Side-chain substitutions in a minibinder for an ArsR family regulator

The target is an ArsR family transcriptional regulator, or possibly one domain of it.

Target sequence: MSEVINLSAPIQAHGAEVTQLELRRPTVQEVRNIKALPYKMDKDEAVSLDMDVAAKYIAVCAAIPTSSVNQLDLADLNNAAWTVAGFFLAPASATLTA

Its binding site includes a hydrophobic patch formed by L37, Y39, M41, V47, W82, F88 and L89. The target's strands offer backbone groups for hydrogen bonding, with the charged K43 and E45 nearby, while one of its helices presents V28, V31 and R32.

The starting design is a 68-residue minibinder with four helices: MTQEEKIKLLVRFFRAVREQGGIGLHVTDEQLYRYLERNPEVADALFDAMEVVVDPEVIERQLEEIRQ

A model of the two together, with the target as the first chain:
């Protein structure tokens, strides 16, 4: 199962202009290999984006180089990171069981 | 720390991400709780990844609040 994200701003990947990403579900093993979520929470419970971790998930899931991930608009990056997190929170998008 | 407590901490973490990060979270806290409860391997992987990015003092404080 994969999700397609239409980018708010184009990027360059594989020598071509790209206006959408196709993100496949990461495996549990890929999550364990990365060992971190793409967000951090400090002592005051303030949340911030961890771009380094987010880039790792997006590169793996979209099969694009890190240099292309670095071109993403922040909203697109955030959306892609959230899309990846959503894959873990529900079994395949065909059915949610409550 | 019990599995129930780990799941409650995870739910609280993703709520904070939604509220502060401006991310639309379409899954309710209860739906997330039940999903994690039914999928302990996922809950364990996510908790371990969350624990890396959350200050241990915050985990202790939030755990105390959950236990109230």
């Amino acid at each position: 199962m994969s999700e397609v994200i239409n980018l708010s701003a184009p990027i360059q990947a594989h020598g071509a202009e790209v206006t959408q990403l196709e993100l496949r579900r990461p495996t549990v093993q890929e999550v364990r290999n990365i060992k971190a979520l793409p967000y951090k929470m400090d002592k005051d419970e303030a949340v911030s984006l961890d771009m380094d971790v987010a880039a790792k998930y997006i590169a793996v899931c979209a099969a694009i180089p890190t240099s292309s991930v670095n071109q993403l608009d922040l909203a697109d990056l955030n959306n892609a990171a959230w899309t990846v997190a959503g894959f873990f929170l529900a079994p395949a998008s065909a059915t949610l069981t409550a | 720390m019990t599995q129930e407590e780990k799941i409650k901490l995870l739910v609280r973490f993703f709520r904070a991400v939604r509220e502060q990060g401006g991310i639309g979270l379409h899954v309710t806290d209860e739906q997330l709780y039940r999903y994690l409860e039914r999928n302990p391997e996922v809950a364990d992987a996510l908790f371990d990844a969350m624990e890396v990015v959350v200050d241990p003092e915050v985990i202790e404080r939030q755990l105390e609040e959950i236990r109230q």

The binder's first helix sets F13, F14 and V17 against the hydrophobic patch. Its third helix runs past target R32, A36 and L37, and its fourth meets target K43 and E45. Each trial changes the parent, meaning the best design so far. None of these binders has been made or tested, so all structures and outcomes are computed predictions.

Trial 1 makes V53Y and V54I, and the binder is predicted to grip the target far more loosely than the parent does. In the parent, binder V53 rests against target A36 and Y39 and shares a backbone hydrogen bond with target M41, which binder V54 also touches. The variant has no reliable pose. Extra bulk may disturb this close backbone approach, though either substitution could be responsible.

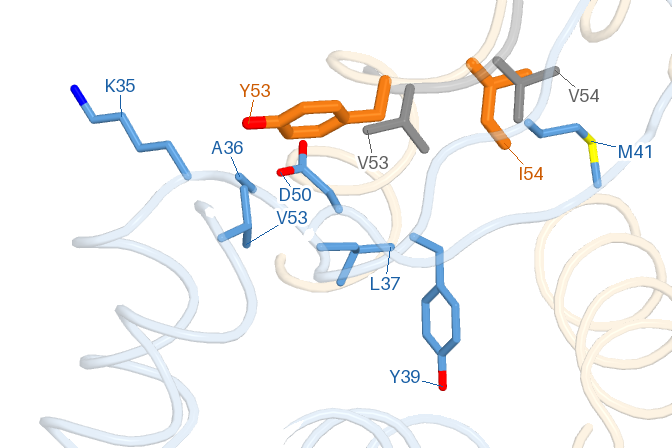
V53Y and V54I near target A36, Y39 and M41, with old side chains in gray, new ones in orange and target residues in blue. The close-ups each come from a single predicted structure, whose polar contacts are dashed; some don't hold up in repeat predictions, and the text doesn't count them.

In trial 2, predicted binding by the A49S variant falls far behind that of the parent. Alanine and serine both sit against target A36 and L37 from the third helix, and binder V17 gains contact with target L89, so the contacts alone do not explain the loss. Perhaps a hydroxyl is costly to bury in this snug, nonpolar spot.

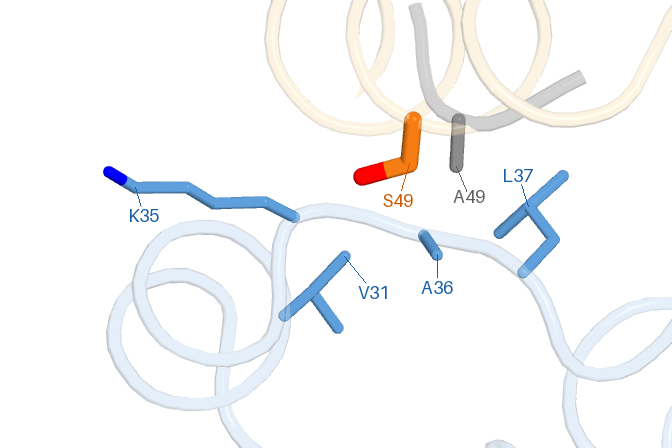
A49S beside target A36 and L37.

Modelling A45L with R61K in trial 3 suggests much poorer binding. The parent's A45 lies against target R32, while its R61 forms a salt bridge with target E45 and a hydrogen bond to the backbone of target K43. The variant cannot be placed with confidence. Leucine may crowd the helix, or lysine may fail to match arginine's ability to engage several partners.

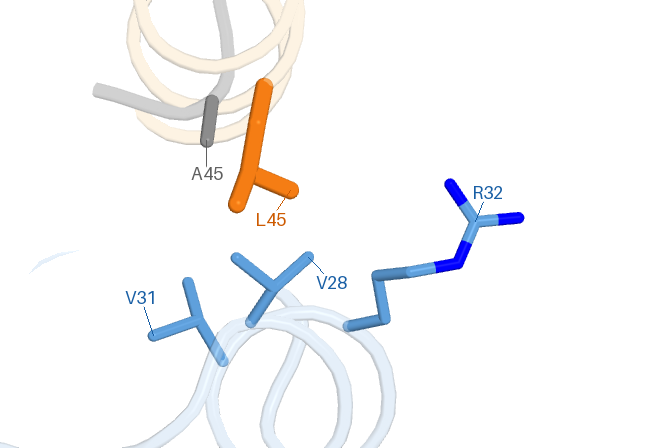
A45L with target V28, V31 and R32.

For L46F and A49L in trial 4, the predicted outcome is a large loss of affinity. Binder L46 originally meets target F88, and binder A49 meets target A36 and L37. No dependable arrangement emerges for the variant. Both replacements are hydrophobic, which points to size or shape as the likely problem.

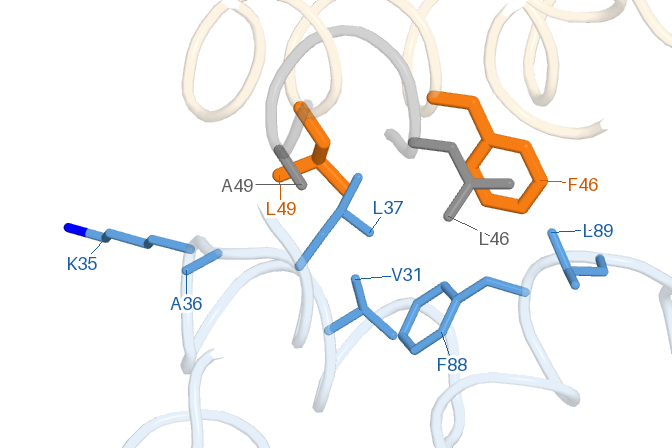
L46F and A49L near target A36, L37 and F88.

Trial 5 brings A16K and V42A, and predicted binding improves. On the first helix, A16 only grazes target M41 and V47, whereas lysine lies along target M41 and E45 and forms a salt bridge with the glutamate. Its long hydrocarbon stem and positive tip suit that pairing. Binder position 42 goes from no lasting contact to brushing target V28.

Elsewhere, binder V17 reaches target L89, and target R32 trades its salt bridge with binder D48 for a hydrogen bond to the backbone of binder E41. The lysine offers a plausible explanation, but its effect is not isolated. Both substitutions are carried forward.

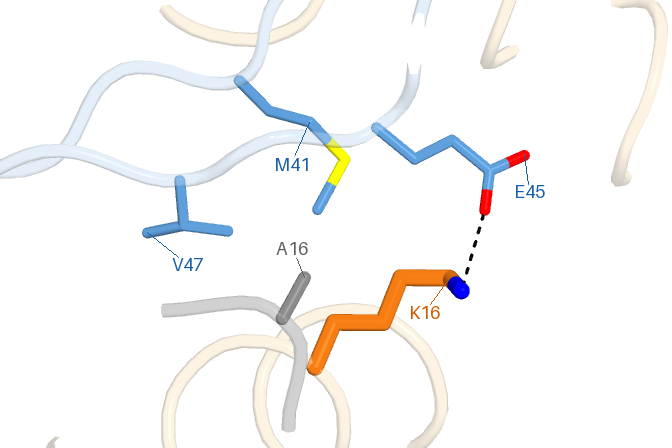
A16K with target M41, E45 and V47.

Once V58E is made in trial 6, the binder is expected to hold the target far more loosely than the new parent does. This fourth-helix valine sits against target K43 and E45, and the glutamate variant yields no trustworthy pose. Repulsion from target E45 may outweigh any attraction to the lysine.

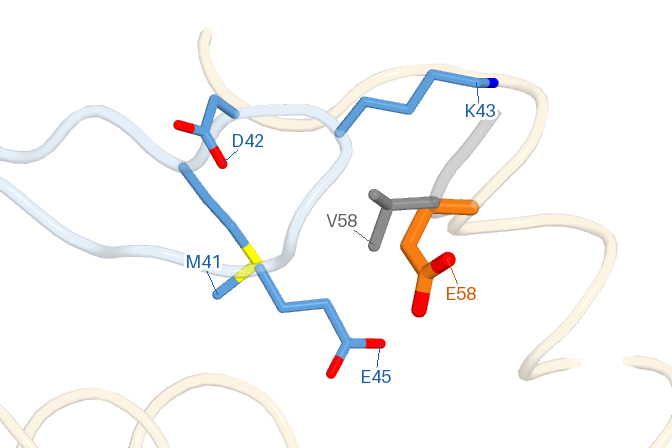
V58E near target D42, K43 and E45.

In trial 7, computed binding with V17M and D44W trails the parent's by a wide margin. Methionine keeps the valine's contacts with target Y39 and V47 but loses L89. Binder D44 lightly touches target R32, while tryptophan finds no steady partner. Binder F13, Q20 and E41 also lose contacts with target Y39, A46 and R32, respectively, suggesting that the pair unsettles the wider fit.

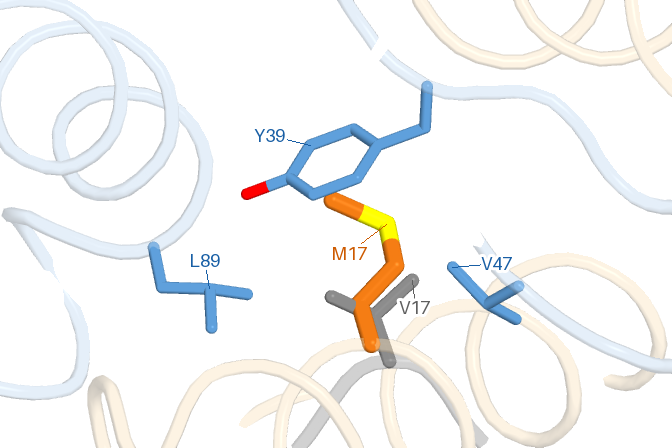
V17M among target Y39, V47 and L89.

Modelling G24F and A45E in trial 8 points to much poorer binding. The parent's G24 is a loop residue with no persistent target contact, and its A45 lies against target R32. The variant's placement is uncertain, so its contacts cannot be read. The loop may need glycine's flexibility, or glutamate may fit poorly against the target helix.

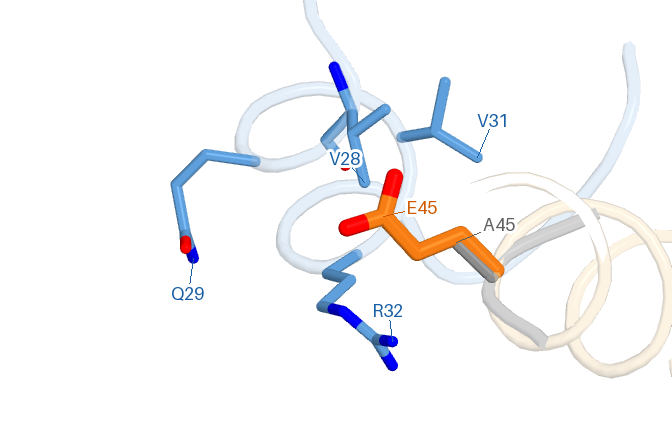
A45E near target V28, V31 and R32, with the variant laid onto the parent's pose.

For E37L in trial 9, the prediction is a gain of affinity. Neither side chain at this second-helix position makes steady contact with the target, although binder D48 regains its salt bridge with target R32. The effect is presumably indirect, perhaps through helix stability or overall charge, and the contacts leave it largely unexplained. E37L joins the parent.

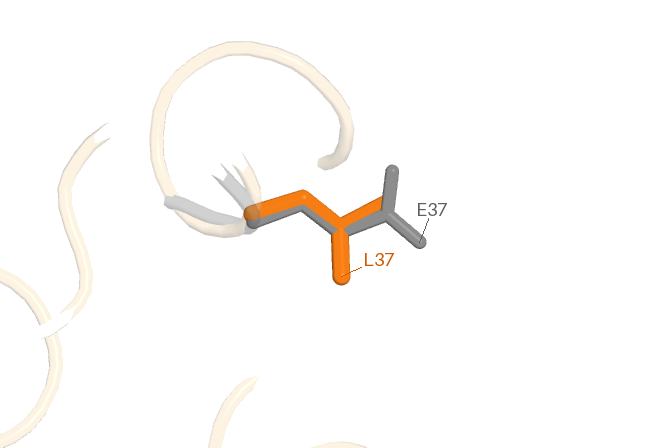
E37L on the binder, with no target residue close enough to be drawn.

Trial 10 introduces A49W and V53M, and predicted binding declines steeply. In the parent, both residues nestle against target A36 and L37, with binder V53 also touching target Y39. They form backbone hydrogen bonds with target L37 and M41, respectively. The variant has no reliable pose, possibly because larger side chains hold the two backbones apart.

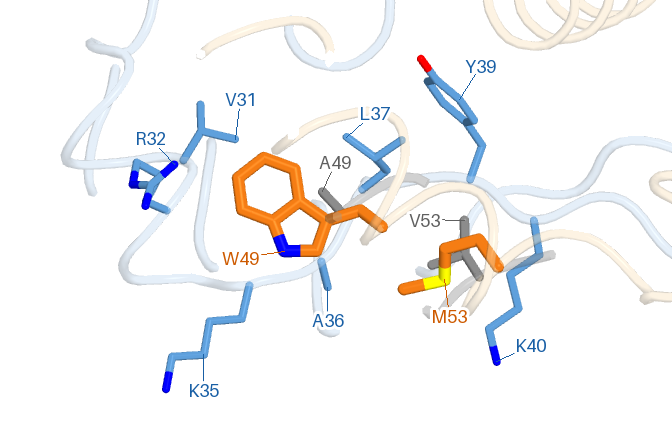
A49W and V53M near target A36, L37 and Y39.

With V27F in trial 11, the binder is predicted to grip more loosely than the parent. The loop valine touches target A90, and phenylalanine extends that to target L89 and P91. However, binder R18 loses its packing against target L89 and its hydrogen bond to that residue's backbone, and binder D48 loses its salt bridge. The ring seems to displace more than it contributes.

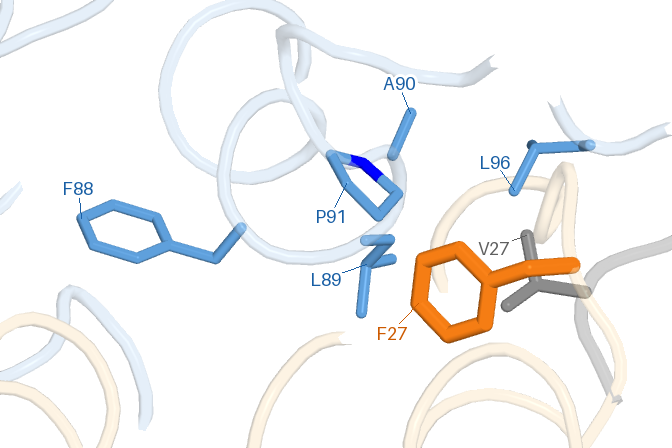
V27F beside target L89, A90 and P91.

In trial 12, modelled binding with A42S and A45L lags far behind the parent's. Serine gives up a faint contact with target V28, while leucine spreads from alanine's partner, target R32, onto V28 and V31. Binder V52 gains packing against target A36, but the binder's R18 hydrogen bond and D48 salt bridge disappear. The added bulk may shift the binder at the expense of these polar contacts.

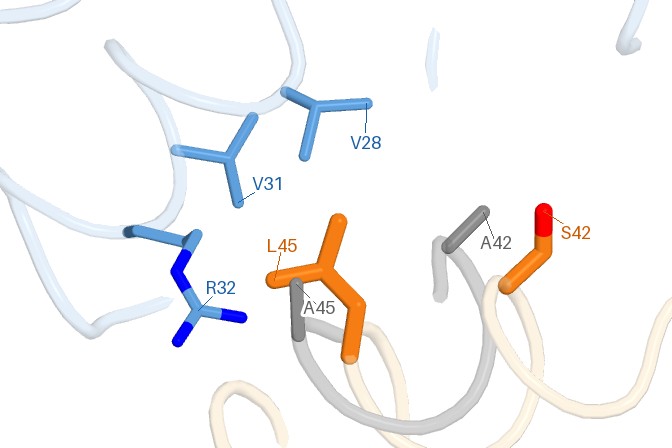
A42S and A45L with target V28, V31 and R32.

The calculation for A42I and V52W in trial 13 suggests much weaker binding. Isoleucine only skims target V28, as alanine does. Tryptophan turns valine's light contact with target K35 and A36 into firmer packing against A36, while binder D48 loses its salt bridge. These modest changes do not account for so large a drop.

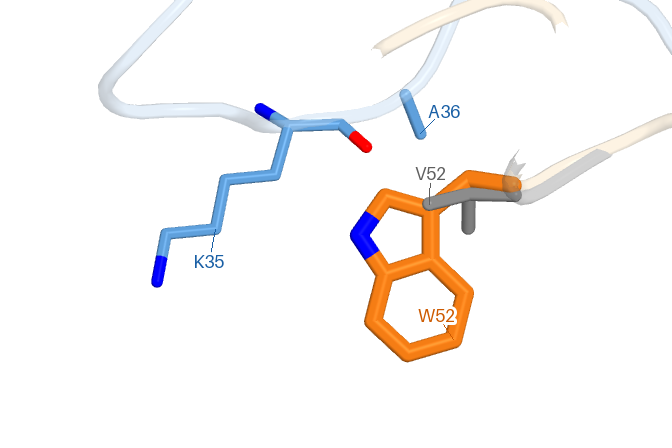
V52W beside target K35 and A36.

For A45E alone in trial 14, the predicted outcome is a large loss of affinity. Glutamate keeps alanine's contact with target R32, adds a salt bridge to it and reaches target V28. Binder L25 also meets target A90. Yet binder D48 loses its own bridge to that arginine, and binder R18 lets go of target L89. The new charge pair may merely replace an existing one while disturbing the fit.

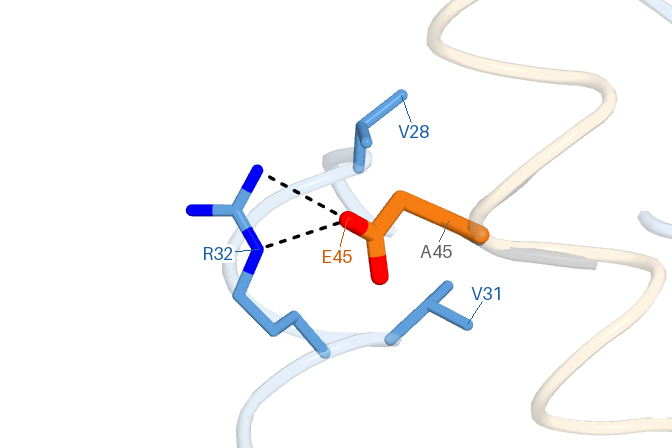
A45E with target V28, V31 and R32.

Trial 15 makes F14W and D48Y, and the result is a sharp decline in predicted binding. The parent's F14 sits among target L37, F88 and L89, and its D48 pairs with target R32. No dependable pose is found for the variant. Tryptophan may overfill the hydrophobic patch, and tyrosine removes a complementary charge, but the effects cannot be separated.

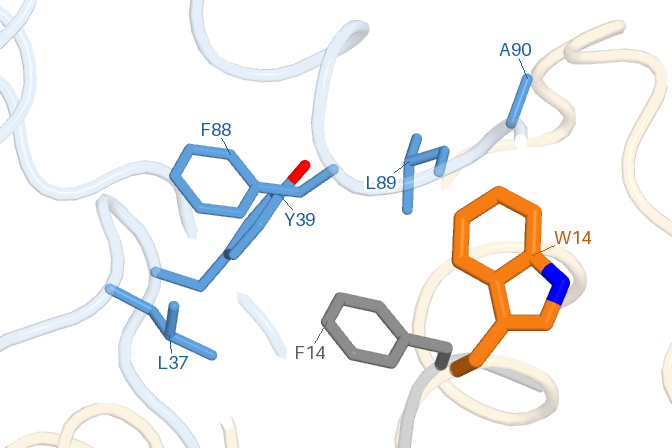
F14W near target L37, F88 and L89, with the variant laid onto the parent's pose.

Once A49W is made alone in trial 16, the binder is expected to grip far more loosely. Alanine fits against target A36 and L37, close enough for a backbone hydrogen bond to the latter, whereas the tryptophan variant cannot be placed reliably. This substitution is therefore damaging even without V53M, probably because there is no room for the ring.

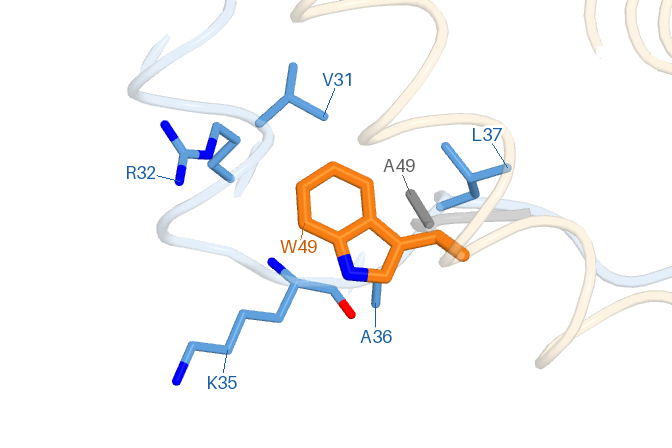
A49W near target K35, A36 and L37.

In trial 17, predicted binding with Q20R and A45S falls far short of the parent's. Binder Q20 hydrogen bonds to the backbone of target E45 and V47 and lies against target A46 and V47, while binder A45 meets target R32. The variant's pose is unresolved. Glutamine can both donate and accept hydrogen bonds, which may suit this strand better than arginine, though the serine could also contribute.

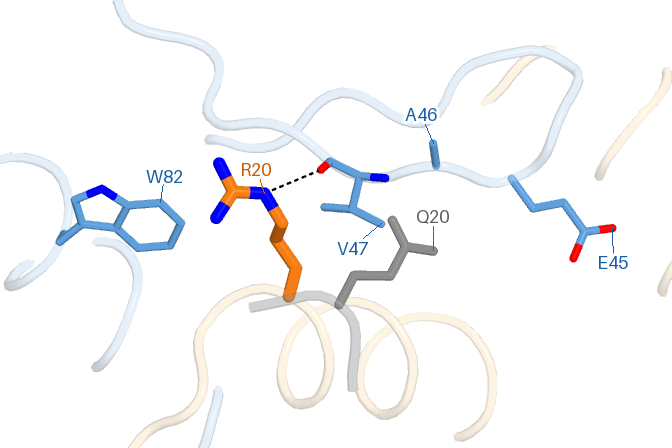
Q20R with target E45, A46, V47 and W82.

Modelling G21L and H26E in trial 18 suggests better binding. Glycine in the first helix has no steady target contact, but leucine reaches target Y39, V47 and W82. Binder loop position 26 grazes target A90 before and after. The gain comes despite losing the binder's D48 salt bridge, along with the A49 hydrogen bond and M50 contact to target L37. Covering more hydrophobic surface is a plausible cause, although neither substitution is tried alone. Both are kept.

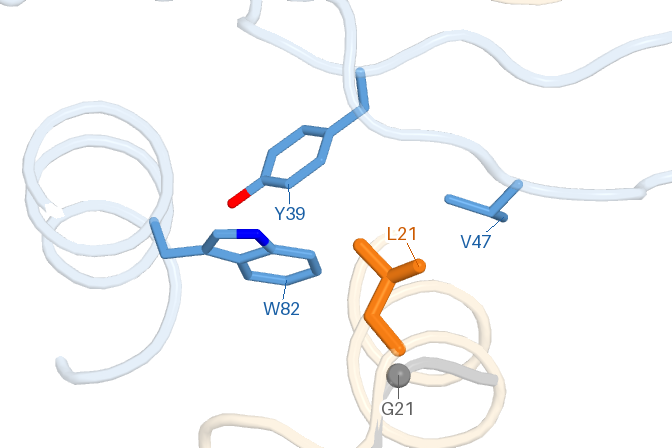
G21L among target Y39, V47 and W82.

For A49G in trial 19, the prediction is essentially no change in affinity. Alanine's packing against target A36 and L37 fades to light contact with those residues and K35. Binder F14 loses target L37, while binder V52 gains target A36. Alongside the serine and tryptophan results, this suggests that staying small matters more here than the methyl group does. The parent is retained.

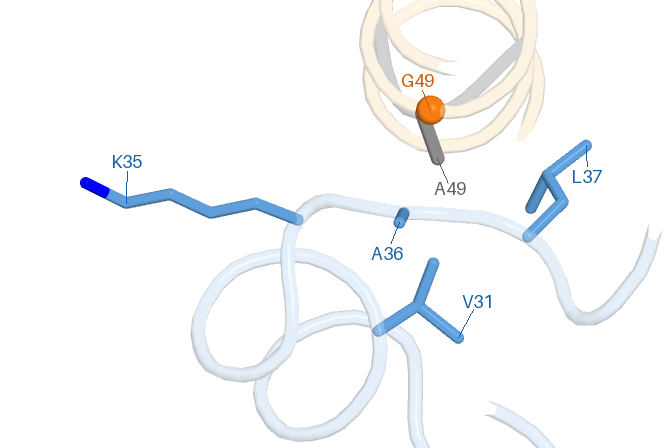
A49G beside target K35, A36 and L37.

The best design overall comes from trial 18 and carries A16K, G21L, H26E, E37L and V42A. It is predicted to bind far better than the starting design, and its interface is modelled with confidence.

Final sequence: MTQEEKIKLLVRFFRKVREQLGIGLEVTDEQLYRYLLRNPEAADALFDAMEVVVDPEVIERQLEEIRQ

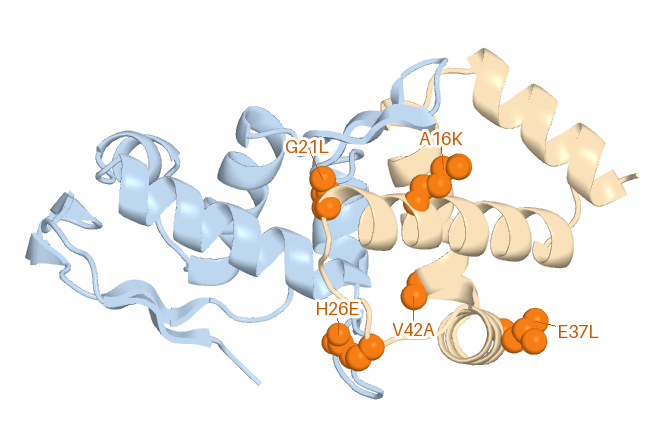
The final complex, with the target in pale blue, the binder in pale orange and side chains that differ from the start as orange spheres.

For this target, the predictions favor a first helix that covers the hydrophobic patch with aromatic F13 and F14 and aliphatic V17 and L21, supported by binder I23 and L46. Around that core, they favor polar side chains with specific partners: binder K16 and R61 for target E45, binder Q20 for the backbone of target E45 and V47, and binder R18 for the backbone of target L89. Binder V53 and D55 stay close enough to pair their backbones with target M41. Many of these roles rest on modelled contacts or paired substitutions, so their individual weights are uncertain.

Along the binder's third helix, the predictions favor small residues, with alanine at 45 and alanine or glycine at 49. They argue against serine or bulk at binder position 49, glutamate at 45 or 58, and phenylalanine at 27. The salt bridge from binder D48 to target R32 appears dispensable. Overall, they favor extending small first-helix side chains toward matching target chemistry while keeping the third helix's contact face compact.